Reading a nanobody interface with an HD/PDEase domain-containing protein

The target is an HD/PDEase domain-containing protein from Pseudomonadota: MHGKQQRKYTGEPYVLHCLEVARTVADVGGTPTMIVAALLHDVIEDTEATIEDVRAAFGEDIAQGVAWLTDASRPEDGNRAIRKAIDRAHLARAPAEMKTVKLADVISNTRSIVEHGDGFARVYLREISSLLEVLTEGDPALLRLAQAEVERGTAKWLT

The starting binder is a nanobody, numbered sequentially along its chain: EVQLVESGGGLVQPGGSLRLSCAASGFNFRAWDMSWVRQAPGKGLEWIGRIDHRGRTGYNPSLQSLVTISRDNSKNTLYLQMNSLRAEDTATYYCAREDGSIDDDGDYWGQGTTVTVSS

All structures and all gains, losses and ties described here are computed, not measured.

Is the W32→K mutant worth pursuing? No, it is predicted to bind far worse than the starting design. The binder's W32, in CDR1, lies against target G119, F120 and V123, and with lysine there the nanobody cannot be placed reliably. This nonpolar helical patch probably suits a broad ring better than a flexible, charged chain.

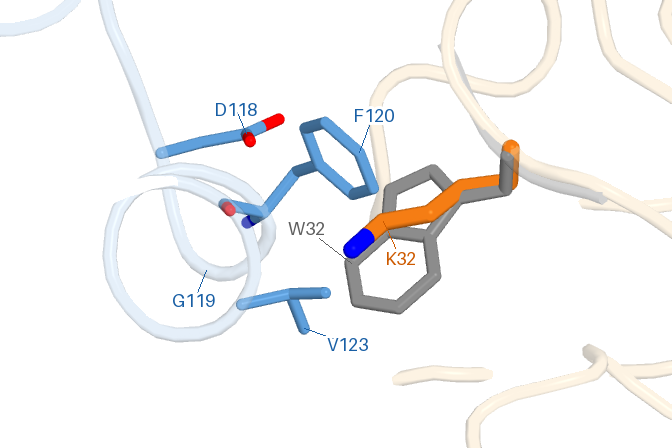
W32→K is laid onto the earlier pose near target G119, F120 and V123, with the old side chain gray, the new one orange and the target's residues blue. Here and below, any dashes link polar atoms that lie close in one sampled model; the discussion ignores those that don't recur across predictions.

What is your verdict on R54→Y: tighter, looser or the same? Tighter, by prediction. In CDR2, the arginine forms salt bridges with target D42, E45, D46 and D71, whereas tyrosine rests against E45 and D46. Elsewhere, binder R56 gains a salt bridge to target D71, and binder D99 loses its backbone hydrogen bond to target R126. Giving up charge pairs looks costly, but the ring may cover this acidic patch well while freeing D71 for another partner. This mutant becomes the working design.

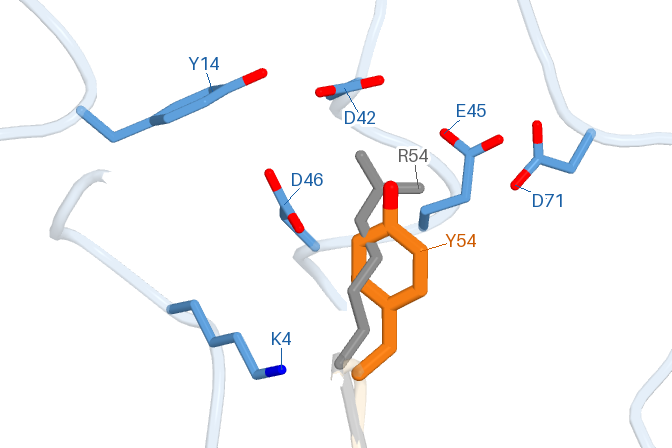
R54→Y is shown among target D42, E45, D46 and D71.

Is R30→Q harmful or helpful to the complex? Neither, as the computed effect is roughly neutral. The CDR1 arginine leans on target K8, while glutamine hydrogen-bonds to that residue's backbone. Binder D104 gains a backbone hydrogen bond to target N79, but binder A31 loses its packing against K8. These exchanges seem to cancel, and the working design keeps R30.

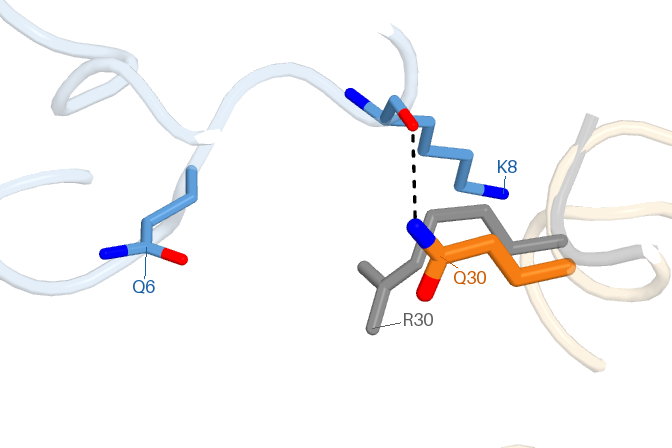
R30→Q is shown beside target Q6 and K8.

How does G100→Q fare against the working design? It fares far worse in the predictions. The CDR3 glycine only grazes target R80, A81 and E127, yet the glutamine mutant has no dependable binding geometry. Such light contacts do not explain the loss, though the loop may need glycine's small size or backbone freedom.

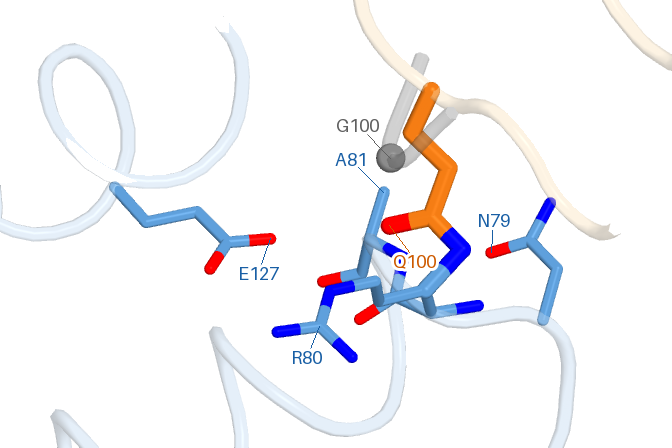
G100→Q is shown with target N79, R80, A81 and E127.

With D33→G, would the binder hold the target more firmly? No, its expected hold is far weaker. D33 in CDR1 makes salt bridges with target R80 and R83. Glycine has no side chain to offer them, and the position of the binder becomes uncertain, suggesting that these arginines need an acidic partner.

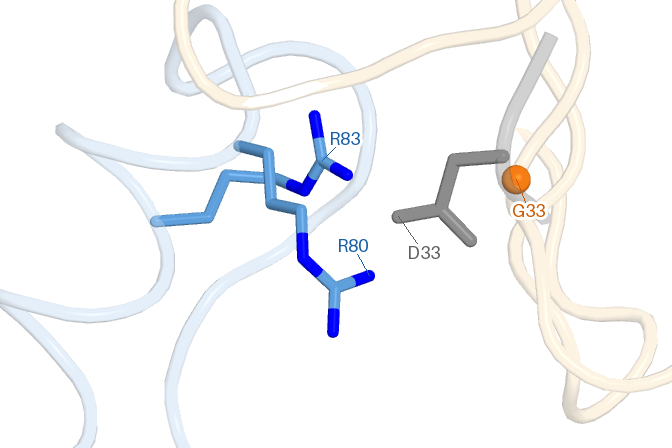
D33→G is shown next to target R80 and R83.

What is the effect of E98→Q on binding? Strongly negative, as modelled. E98 in CDR3 pairs with target R83 and hydrogen-bonds to the backbone of target R80. Glutamine keeps nearly the same shape and can still form hydrogen bonds, but no trustworthy complex emerges. That points to the negative charge as the important feature.

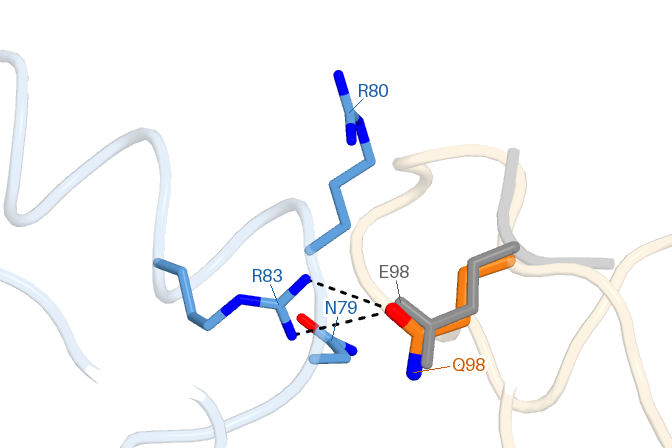
E98→Q is shown with target N79, R80 and R83.

Is R50→E a change worth keeping? No, predicted binding is far worse. R50 in CDR2 lies against target P75 and hydrogen-bonds to the backbones of P75 and G78, despite sitting near the target's positive R83. Glutamate would remove that repulsion, but it cannot donate hydrogen bonds to backbone carbonyls, which may be why the mutant finds no convincing fit.

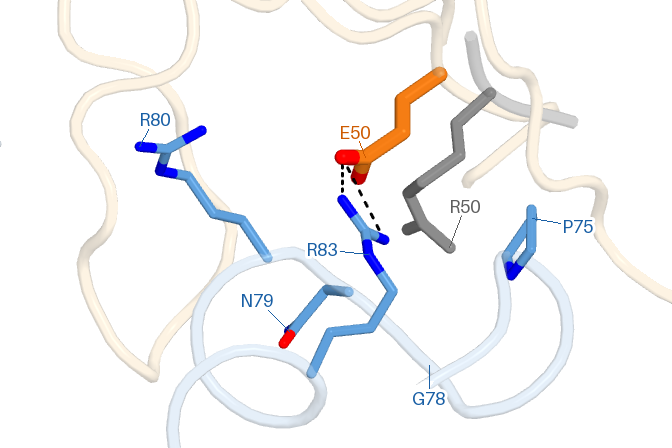
R50→E is shown near target P75, G78 and R83.

Would you call R50→W tighter, looser or the same? Much looser, according to the computation. Tryptophan offers a broad surface for target P75 and carries no charge, yet the binder's placement is again unresolved. Together, the two replacements suggest that arginine's reach and its hydrogen bonds to the target backbone outweigh the nearby like charge.

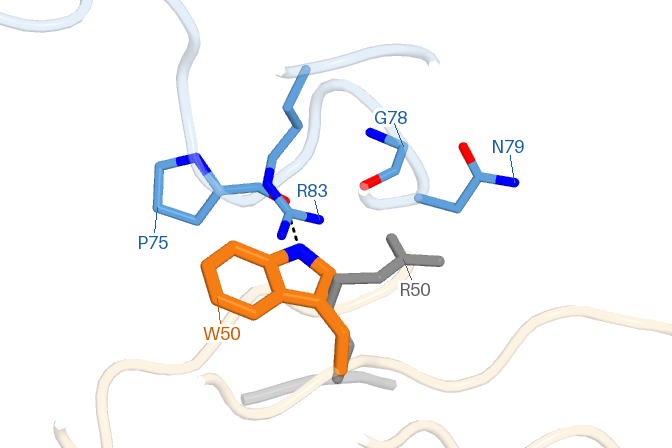
R50→W is shown near target P75, G78, N79 and R83.

Does W32→I help or harm the complex? It is predicted to do great harm. Isoleucine is nonpolar, like the target's G119, F120 and V123 patch that tryptophan covers, but it yields no credible bound arrangement. Since lysine also fails here, the patch seems to need a large, flat side chain, and hydrophobicity alone is not enough.

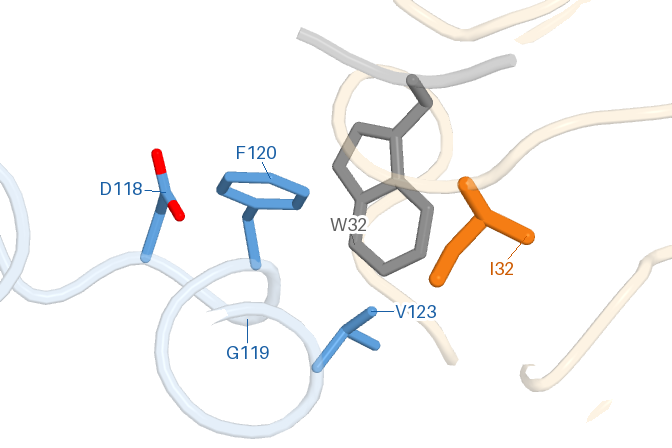
W32→I is shown against target G119, F120 and V123.

How does Y54→S compare with the working design? It is expected to fare far worse. Tyrosine lies along target E45 and D46, and with serine no clear docking position remains. Serine keeps a hydroxyl but lacks the reach that both tyrosine and arginine have, so filling this space probably matters.

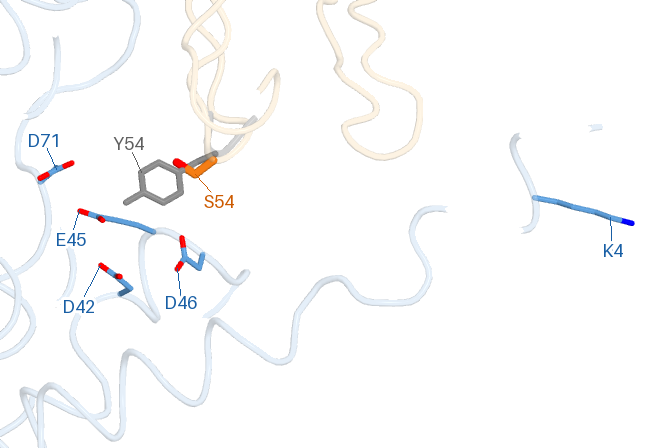
Y54→S is shown among target D42, E45, D46 and D71.

Would S101→Y give the binder a firmer grip? No, the modelled grip is less firm. The CDR3 serine only brushes target N79 and A81. Tyrosine presses against target R80, A81, V123 and E127 and hydrogen-bonds to E127, but binder E98 loses its hydrogen bond to the R80 backbone. The added bulk may disturb an interaction worth more than the new ones, so serine stays.

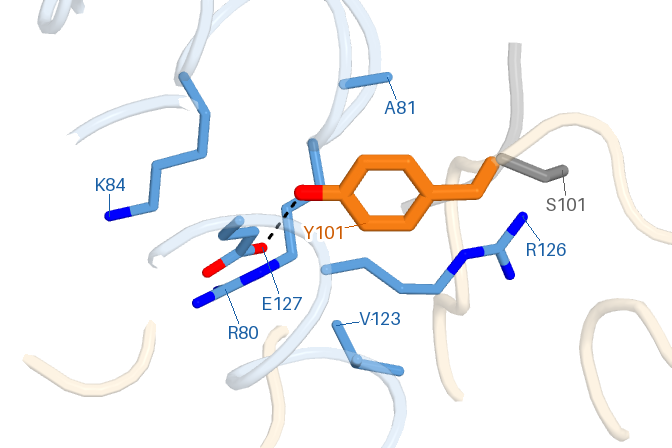
S101→Y is shown with target R80, A81, V123 and E127.

What is the predicted effect of D104→T? Positive. The CDR3 aspartate simply rests against target N79, whereas threonine makes a backbone hydrogen bond to it. Because the bond uses the main chain, the branched, neutral side chain may act indirectly by settling the loop. T104 joins Y54 in the working design.

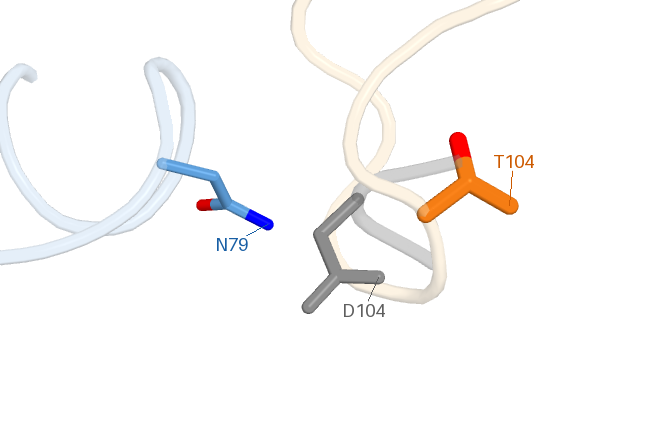
D104→T is shown beside target N79.

Is the D105→S mutant worth taking further? No, it is computed to bind worse. D105 in CDR3 has only a glancing contact with target N79, and serine has no lasting contact at all. The neighbouring binder residue T104 also loses its backbone hydrogen bond to N79, so the aspartate may help hold the loop in shape.

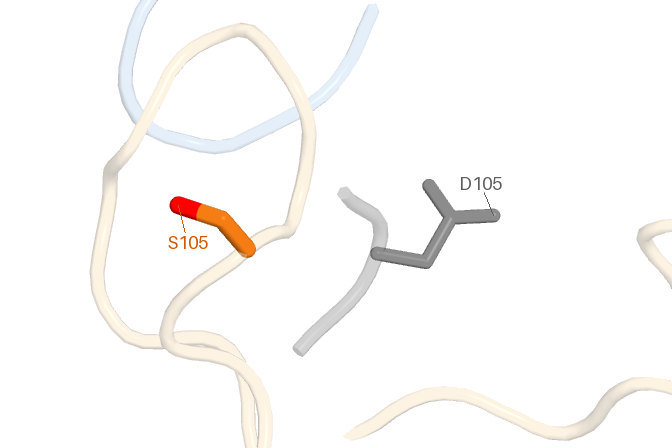
D105→S is shown with the old binder laid onto the new pose and no target residue close enough to draw.

Tighter, looser or the same: where does A31→P fall? The prediction is tighter. Alanine in this CDR1 position touches target F120, while proline fits against target K8 and Y9 as well. Its ring adds nonpolar surface and may also stiffen the loop beside binder W32. P31 is carried into the working design.

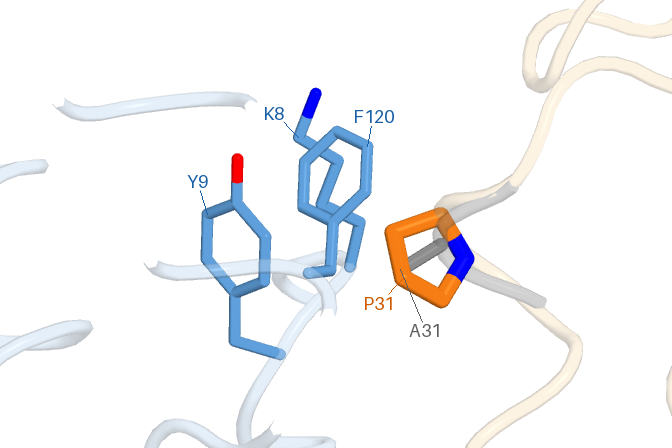
A31→P is shown with target K8, Y9 and F120.

Is R56→A helpful or harmful? Very harmful, in the modelled complex. R56 in CDR2 forms a salt bridge with target D71 and lies across target P75. Alanine loses the bridge and scarcely reaches the proline. A new contact between binder I102 and target I82 apparently cannot make up for the missing charge and length.

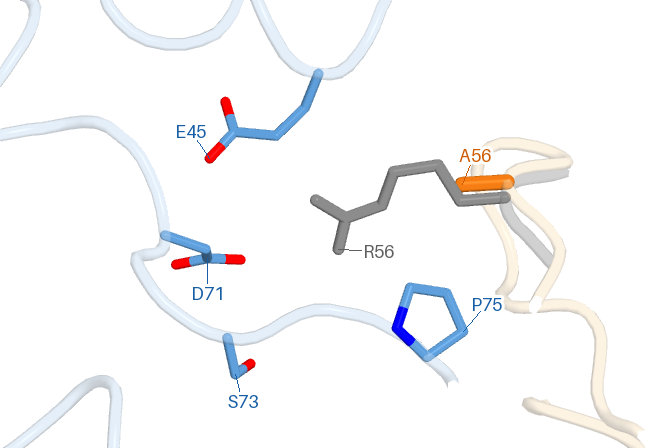
R56→A is shown near target D71, S73 and P75.

How does D52→S fare beside the working design? Its predicted binding is far worse. D52 in CDR2 hardly meets target P75, and serine makes no consistent contact. However, binder R56 loses its salt bridge to target D71, and binder E98 loses its hydrogen bond to the backbone of target R80. The aspartate probably helps position other binder side chains, and it stays.

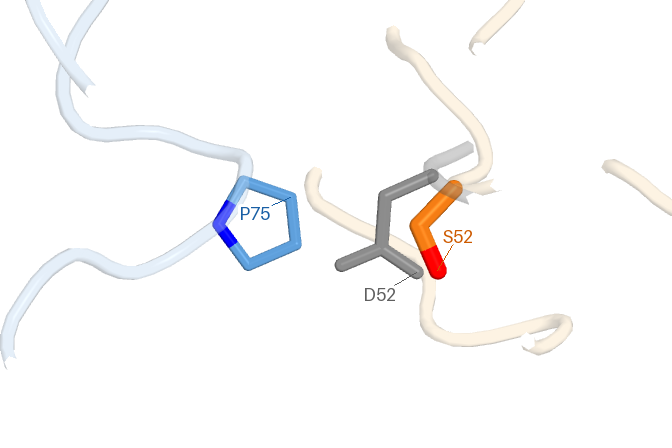
D52→S is shown beside target P75.

The best design overall carries A31→P + R54→Y + D104→T. It is predicted to bind far better than the start, with moderate confidence in its modelled interface. Its sequence is: EVQLVESGGGLVQPGGSLRLSCAASGFNFRPWDMSWVRQAPGKGLEWIGRIDHYGRTGYNPSLQSLVTISRDNSKNTLYLQMNSLRAEDTATYYCAREDGSIDTDGDYWGQGTTVTVSS

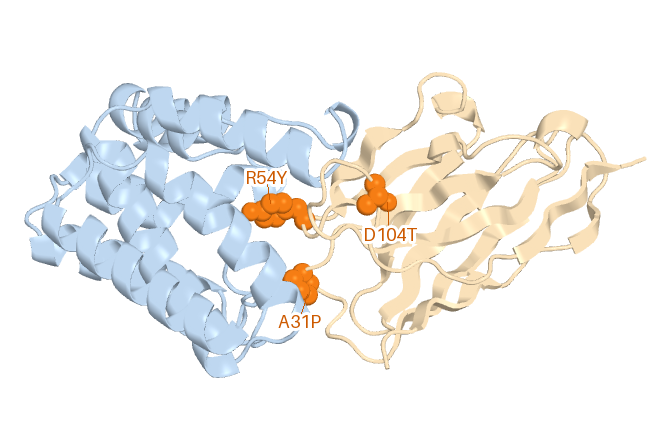
The whole final complex shows the target in pale blue and the binder in pale orange, with the side chains from A31→P + R54→Y + D104→T as orange spheres.

For this target, the predictions favor acidic side chains at binder positions 33 and 98, facing target R80 and R83. They favor tryptophan at 32 over the target's G119, F120 and V123, with proline at 31 against target K8, Y9 and F120. In CDR2, they favor arginine at 50 for the target backbone at P75 and G78, arginine at 56 for target D71, and tyrosine at 54 along target E45 and D46. CDR3 does best with threonine at 104 and its backbone hydrogen-bonded to target N79.

The predictions argue against removing those charges, shrinking the aromatic side chains, or adding bulk at binder G100 and S101. They also favor keeping binder D52 and D105, which touch the target very little but appear to support the residues that do.